A tryptophan, with methionines and tyrosines for neighbours, marked the binding site on a glutathione transferase from Capsicum, the target of this nanobody. Every structure and outcome below came from computational prediction, with no experiment behind it.

Target sequence: MTTSSVKLLGVWASPYVNRVEIALKIKSIESEFIQENMLNKSELLLKSNPVYKKIPVLFHDEKPICESLVILQHIDEAWPSGPSILPSDPYDRAIARFWASYIDEKWYPLIVDFTNAEGKEAKAAVQEKMSEGNLLLEEAFIKISKGKSFFGGDRIGYLDIVLGSLLGWVKAIEMMNETKILDEIKMPSLAEWDGRFCMDNVVKDIIPQPEKLVEVYRKYINRKKATSN

Starting nanobody: EVQLVESGGGLVQPGRSLTLSCAASGFTVEYATMGWYRQAPGKQRELVALIDRLGTEYADSVKGRFTISRDNAKNSIYLQMNSLRPEDTALYYCAKINMILGHGQLDLIFYWGQGTQVTVSS

Structure prediction before any mutation:
Amino acid sequence: MTTSSVKLLGVWASPYVNRVEIALKIKSIESEFIQENMLNKSELLLKSNPVYKKIPVLFHDEKPICESLVILQHIDEAWPSGPSILPSDPYDRAIARFWASYIDEKWYPLIVDFTNAEGKEAKAAVQEKMSEGNLLLEEAFIKISKGKSFFGGDRIGYLDIVLGSLLGWVKAIEMMNETKILDEIKMPSLAEWDGRFCMDNVVKDIIPQPEKLVEVYRKYINRKKATSN
Amino acid sequence: EVQLVESGGGLVQPGRSLTLSCAASGFTVEYATMGWYRQAPGKQRELVALIDRLGTEYADSVKGRFTISRDNAKNSIYLQMNSLRPEDTALYYCAKINMILGHGQLDLIFYWGQGTQVTVSS
């Protein structure tokens, strides 16, 4: 009997690791989770991802695959008999990859910039830029979902995983700044989608609660200081 | 430009009290995550007290004796140190803590003051 070996090197609070966990669960793939300490990176991490030295790293039959978006596509290609993650149409695949890149390179970094904006005027200026990005994502959801529950249609797909895995930290940031980022008045379809995604049986036990993530952040402050000086 | 200026350190006898002050400029303390840290000779710098929008947190060794507070009008934070002990002797630093997106994941950057010396001896 031949059985594929799948191991995931990561940290449970990482939204990028959560993306891989969701994809593996969609495909019904069992994996061994290997806990990493990003404050003292392991030999395994440094050997398996020497270029970026980051988690997640997926080991498929002992071969390492790096970068969460690359790993998602690999999982979809390597286990094609499970539910599809990416669309089959080449144009729809290109659009999904475009919006994934926008989310990771523009949208999410802007939300982090909001947390670092100092004072009410600076926060208001960043918030205006966030509102523009949120409108773009709201319009993208309406167009891509075509009236269905998810970016992936009737089921969670690639863009749902990409954006949705960030929602725990987005809500933690909302709590720490006493603000709303996913505003149901300004982005009603995405706000409703947020609820459906977070309640989905594939997702609900993977993405950490925002309160837990605030605790992780505070503990990271304490641990980071103890080791960096 | 973020600047942090600590004051209020000195030489005191065990059991006495001191209040440390940190005057901030270049940002507003009301919206910041701020901390007091200390470094004894030959030891690592350690968190003593933390204040953010959600509340305060203290190291176990100082809980019940030290209190961090914020004065938004003076753009300052304070550390009230009561029942001082010889093991509290250290250089005390004010810090501003920012979240950054390092290597595609959340990380931290610290802004430090120059420190104020607290010496507790009989």

Residues were numbered sequentially along each chain, not by an antibody scheme.

## Design 1: positions 53 and 107

The first design put asparagine in place of Arg53 in CDR2 and proline in place of Asp107 in CDR3. Arg53 had formed a salt bridge with target Glu178, while Asp107 had paired with target Lys224 and hydrogen-bonded to Tyr220. The modelled interaction became far weaker. No reliable binding position emerged, so neither swap could be singled out.

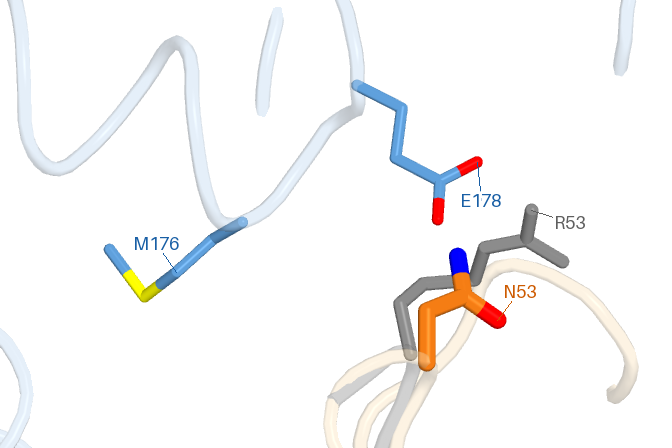
Asparagine (orange) in place of Arg53 (gray), overlaid on the earlier pose, with target Met176 and Glu178 (blue). In every panel, a dashed line is a polar contact in that particular model; a bond that most other predictions lack is treated as absent in the text.

## Design 2: position 102

Aspartate went in place of Gly102, a CDR3 residue without a consistent target partner. This strengthened the modelled interaction, and the design became the running best. Asp102 formed a salt bridge with target Lys54, the likely source of the gain, and the backbone of binder Gly55 hydrogen-bonded to target Arg218.

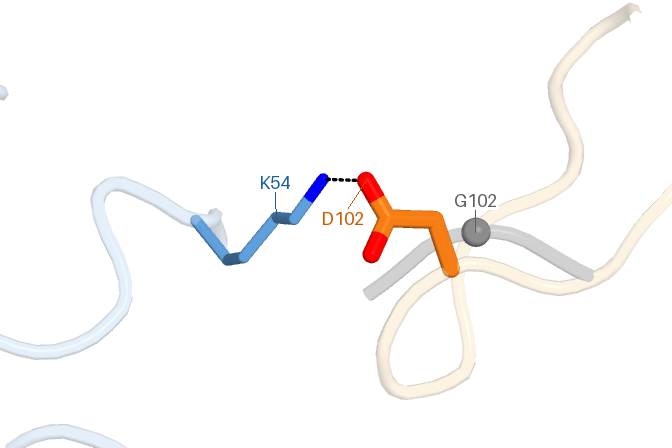
Aspartate in place of Gly102, with target Lys54.

## Design 3: positions 53 and 105

Next came leucine in place of Arg53, the partner of target Glu178, and phenylalanine in place of CDR3's Gln105, which had rested against target Lys54. The modelled interaction grew stronger, and both swaps were kept. Leu53 lay against target Met176 and Asn177, while Phe105 reached target Val11, Ala13, Ser14, Met38, Trp169 and Tyr220. Added nonpolar contact probably outweighed the lost salt bridge, though this design could not apportion the credit.

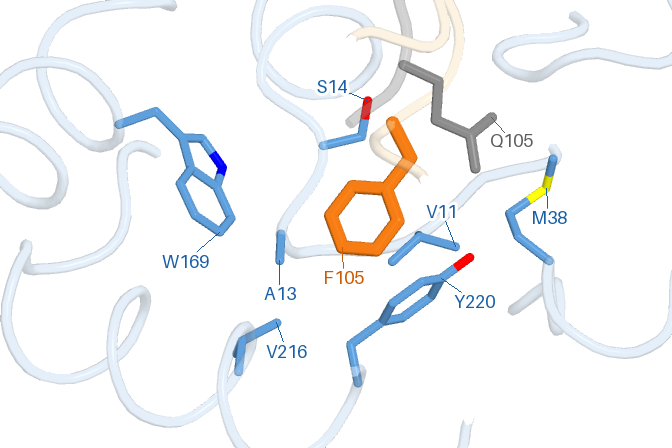
Phenylalanine in place of Gln105, with target residues including Met38, Trp169 and Tyr220.

## Design 4: positions 33 and 52

Serine in place of CDR1's Thr33 accompanied tyrosine in place of CDR2's Asp52. Thr33 had grazed target Ile221, and Asp52 had made a salt bridge with target Arg218. A much weaker modelled interaction followed, and neither swap was retained. Ser33 brushed target Tyr217, and the new tyrosine met Tyr217, Arg218 and Ile221. Ring packing may have been a poor substitute for the charge pair, although the serine could also have contributed.

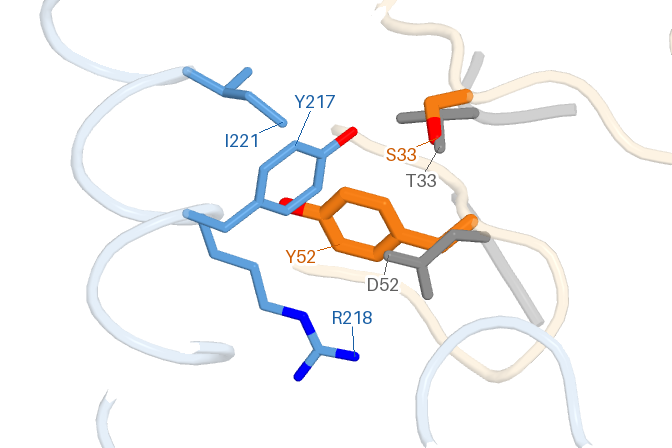
Tyrosine in place of Asp52 and serine in place of Thr33, with target Tyr217, Arg218 and Ile221.

## Design 5: position 54

In CDR2, Leu54 had nestled against target Met175, Met176 and Val214. With glutamate in its place, the modelled interaction weakened sharply, so leucine stayed. The nanobody adopted a different pose, in which Glu54 only skimmed target Lys219. The hydrophobic patch presumably offered nothing to repay the cost of stripping water from a carboxylate.

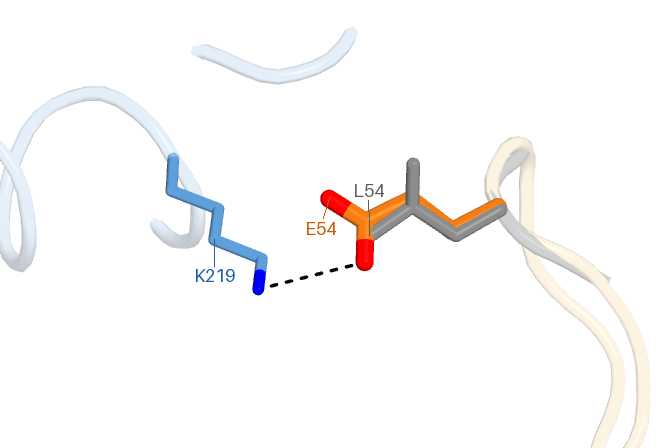
Glutamate in place of Leu54, with target Lys219 and the old binder overlaid on the new pose.

## Design 6: position 27

Leucine was tried in place of Phe27, which had touched target Glu118 from CDR1. The modelled interaction held about steady, and the running best stood. Leu27 made the same contact, suggesting that it did not require an aromatic ring.

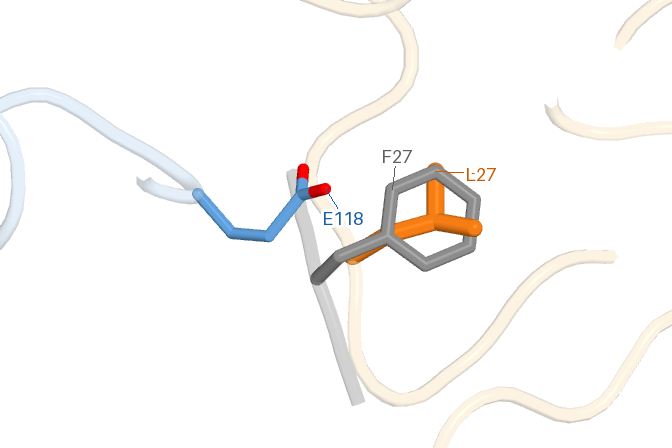
Leucine in place of Phe27, with target Glu118.

## Design 7: position 106

This design had tryptophan in place of Leu106, a CDR3 residue that had contacted target Trp169, Tyr217 and Tyr220, with a backbone hydrogen bond to the last. The modelled interaction got weaker, and the swap was dropped. Trp106 kept those neighbours and added target Met38, but the hydrogen bond disappeared, and binder Phe105 lost target Val11 and Tyr220. The bulkier ring probably shifted the loop, at a cost that new contacts from binder His103 did not cover.

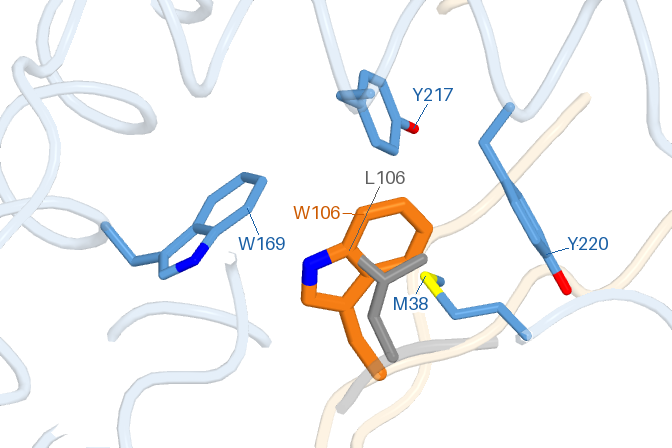
Tryptophan in place of Leu106, with target Met38, Trp169, Tyr217 and Tyr220.

## Design 8: position 108

Valine went in place of CDR3's Leu108, which had lain along target Tyr217, Tyr220, Ile221 and Lys224. The result was a stronger modelled interaction and a new running best. Val108 gave up Ile221 but gained a backbone hydrogen bond to Lys224, perhaps because the shorter side chain let the main chain approach. Elsewhere, binder His103 picked up target Tyr52 and Lys54, while Phe105 left target Val11 and Ala13.

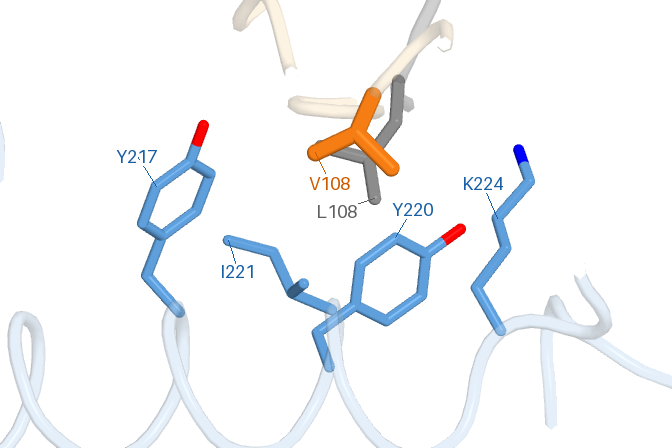
Valine in place of Leu108, with target Tyr217, Tyr220, Ile221 and Lys224.

## Design 9: position 105

Glutamine returned in place of Phe105, which by then touched target Met38, Lys54 and Tyr220. Little changed in the strength of the modelled interaction, and phenylalanine was carried forward. Gln105 leaned on target Lys54 and hydrogen-bonded to the backbone of Ile55, so polar contacts apparently compensated for the ring. This hinted that Leu53 had mattered in design 3, although the loop's contacts had changed since.

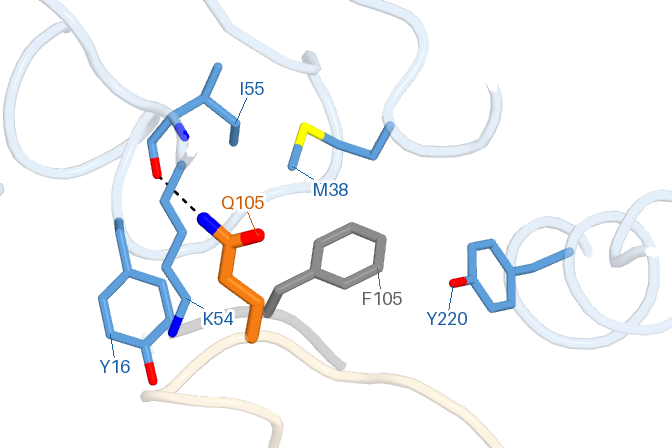
Glutamine in place of Phe105, with target Tyr16, Met38, Lys54, Ile55 and Tyr220.

## Design 10: position 104

Gly104 in CDR3 had made only glancing contact with target Tyr16. Arginine in its place left the modelled interaction far weaker and was discarded. Arg104 scarcely reached target Lys54, while binder His103 lost target Glu67 and Phe105 lost Lys54. The loop may have depended on glycine's small size or backbone freedom to position those neighbours.

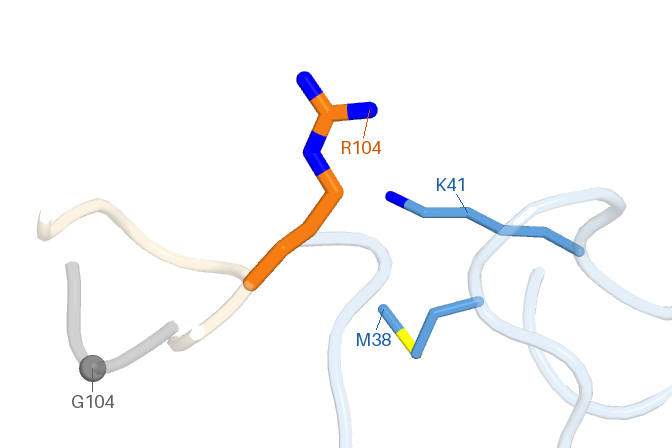
Arginine in place of Gly104, with target Met38 and Lys41 and the old binder overlaid on the new pose.

## Design 11: position 54

Isoleucine was put in place of Leu54, the CDR2 neighbour of target Met175, Met176 and Val214. The modelled interaction was about as strong as before, and leucine remained. Ile54 touched target Met176 and Arg218. Taken with the glutamate result, this suggested that nonpolar character mattered more here than exact shape.

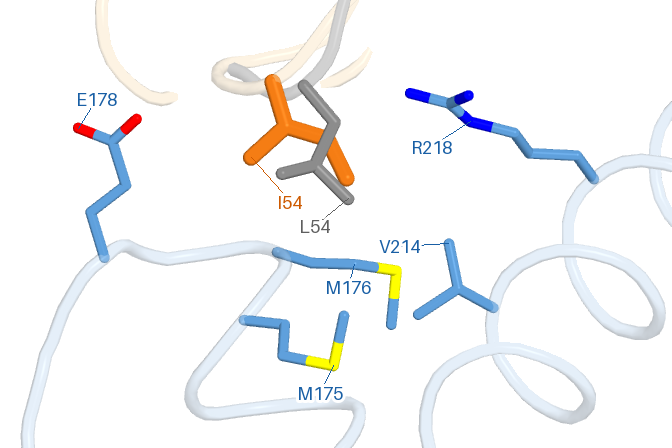
Isoleucine in place of Leu54, with target Met175, Met176, Glu178, Val214 and Arg218.

## Design 12: positions 103 and 108

CDR3 received glutamate in place of His103 and tryptophan in place of Val108. His103 had touched target Tyr52 and Lys54 and hydrogen-bonded to Glu67; Val108 had contacted target Tyr217, Tyr220 and Lys224. The pair greatly weakened the modelled interaction and was not kept. Glu103 hydrogen-bonded to target Ser68 but sat near the target's acidic Glu67 and Asp104. Trp108 reached target Ile221 but lacked the backbone bond to Lys224. Charge repulsion, added bulk or both could have been responsible.

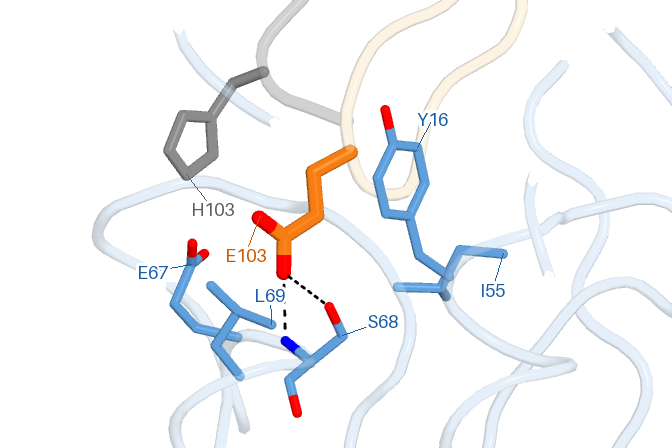
Glutamate in place of His103, with target residues including Tyr16, Glu67 and Ser68 and the old binder overlaid on the new pose.

## Design 13: positions 57 and 98

Aspartate in place of CDR2's Glu57 came with phenylalanine in place of CDR3's Asn98. Glu57 had formed a salt bridge with target Arg218, and Asn98 a hydrogen bond with target Asn116. The modelled interaction weakened, leaving the running best unchanged. Asp57, probably too short, found no lasting partner, and Phe98 touched Asn116 without the hydrogen bond. Either loss might have explained the decline.

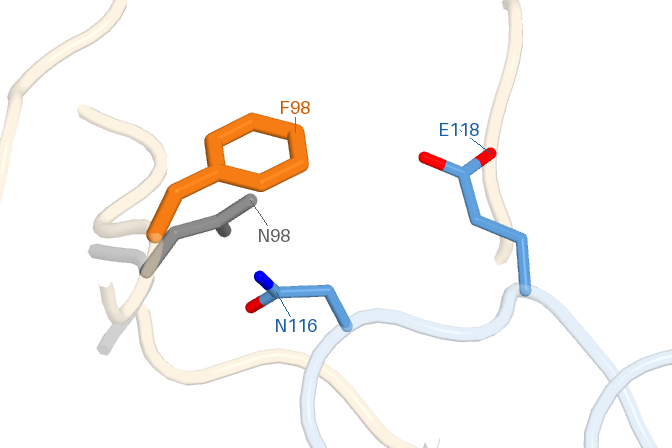
Phenylalanine in place of Asn98, with target Asn116 and Glu118.

## Design 14: position 53

Methionine went in place of Leu53, which had rested on target Met176 and Asn177. The modelled interaction was essentially unchanged, and the swap was not adopted. Met53 kept both contacts and added target Glu178, so either nonpolar side chain seemed to serve.

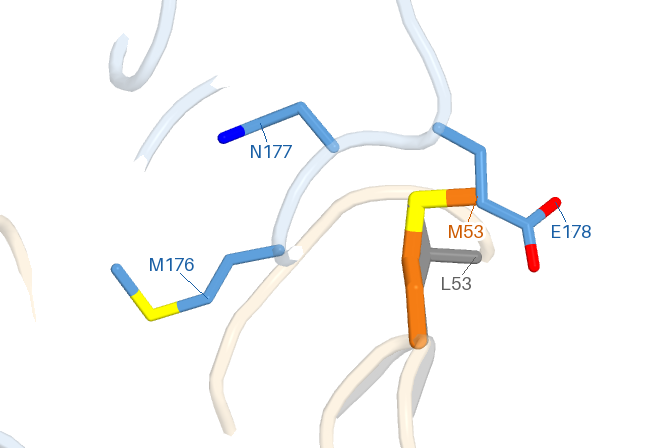
Methionine in place of Leu53, with target Met176, Asn177 and Glu178.

## The overall best and its lessons

Design 8 was the best, with a far stronger modelled interaction than the starting nanobody. It carried leucine in place of Arg53, aspartate in place of Gly102, phenylalanine in place of Gln105 and valine in place of Leu108.

Final sequence: EVQLVESGGGLVQPGRSLTLSCAASGFTVEYATMGWYRQAPGKQRELVALIDLLGTEYADSVKGRFTISRDNAKNSIYLQMNSLRPEDTALYYCAKINMILDHGFLDVIFYWGQGTQVTVSS

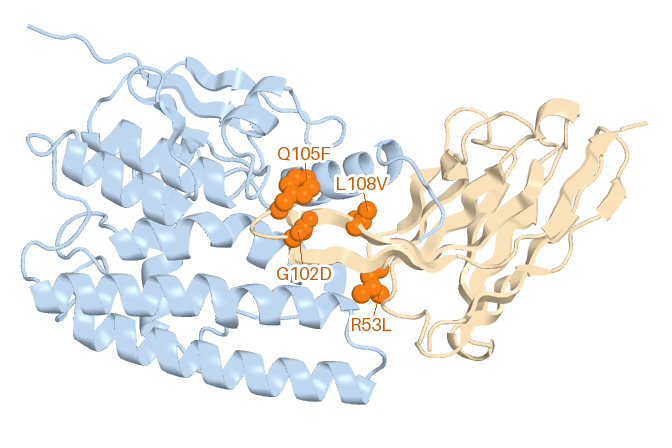
The final complex, with the target pale blue, the binder pale orange and side chains changed from the start as orange spheres.

The predictions favored moderately sized nonpolar side chains on the target's hydrophobic surfaces: leucine or methionine at binder position 53 and leucine or isoleucine at 54 beside target Met176, leucine at 106 against target Trp169, and valine at 108 along target Tyr217 and Tyr220. Binder Met99 and Leu101, never varied, covered target Val112.

Around that packing, the favored design set acids against the target's bases: Asp52 and Glu57 with Arg218, Asp102 with Lys54, and Asp107 with Lys224, though only Asp102 was tested alone. Binder Asn98 and His103 supplied hydrogen bonds, while positions 27 and 105 each tolerated an alternative. The predictions disfavored an acid at binder position 54, arginine in place of Gly104 and tryptophan at 106. Less certainly, since the swaps came in pairs, they also argued against breaking the salt bridges to target Arg218 or placing an acid beside target Glu67.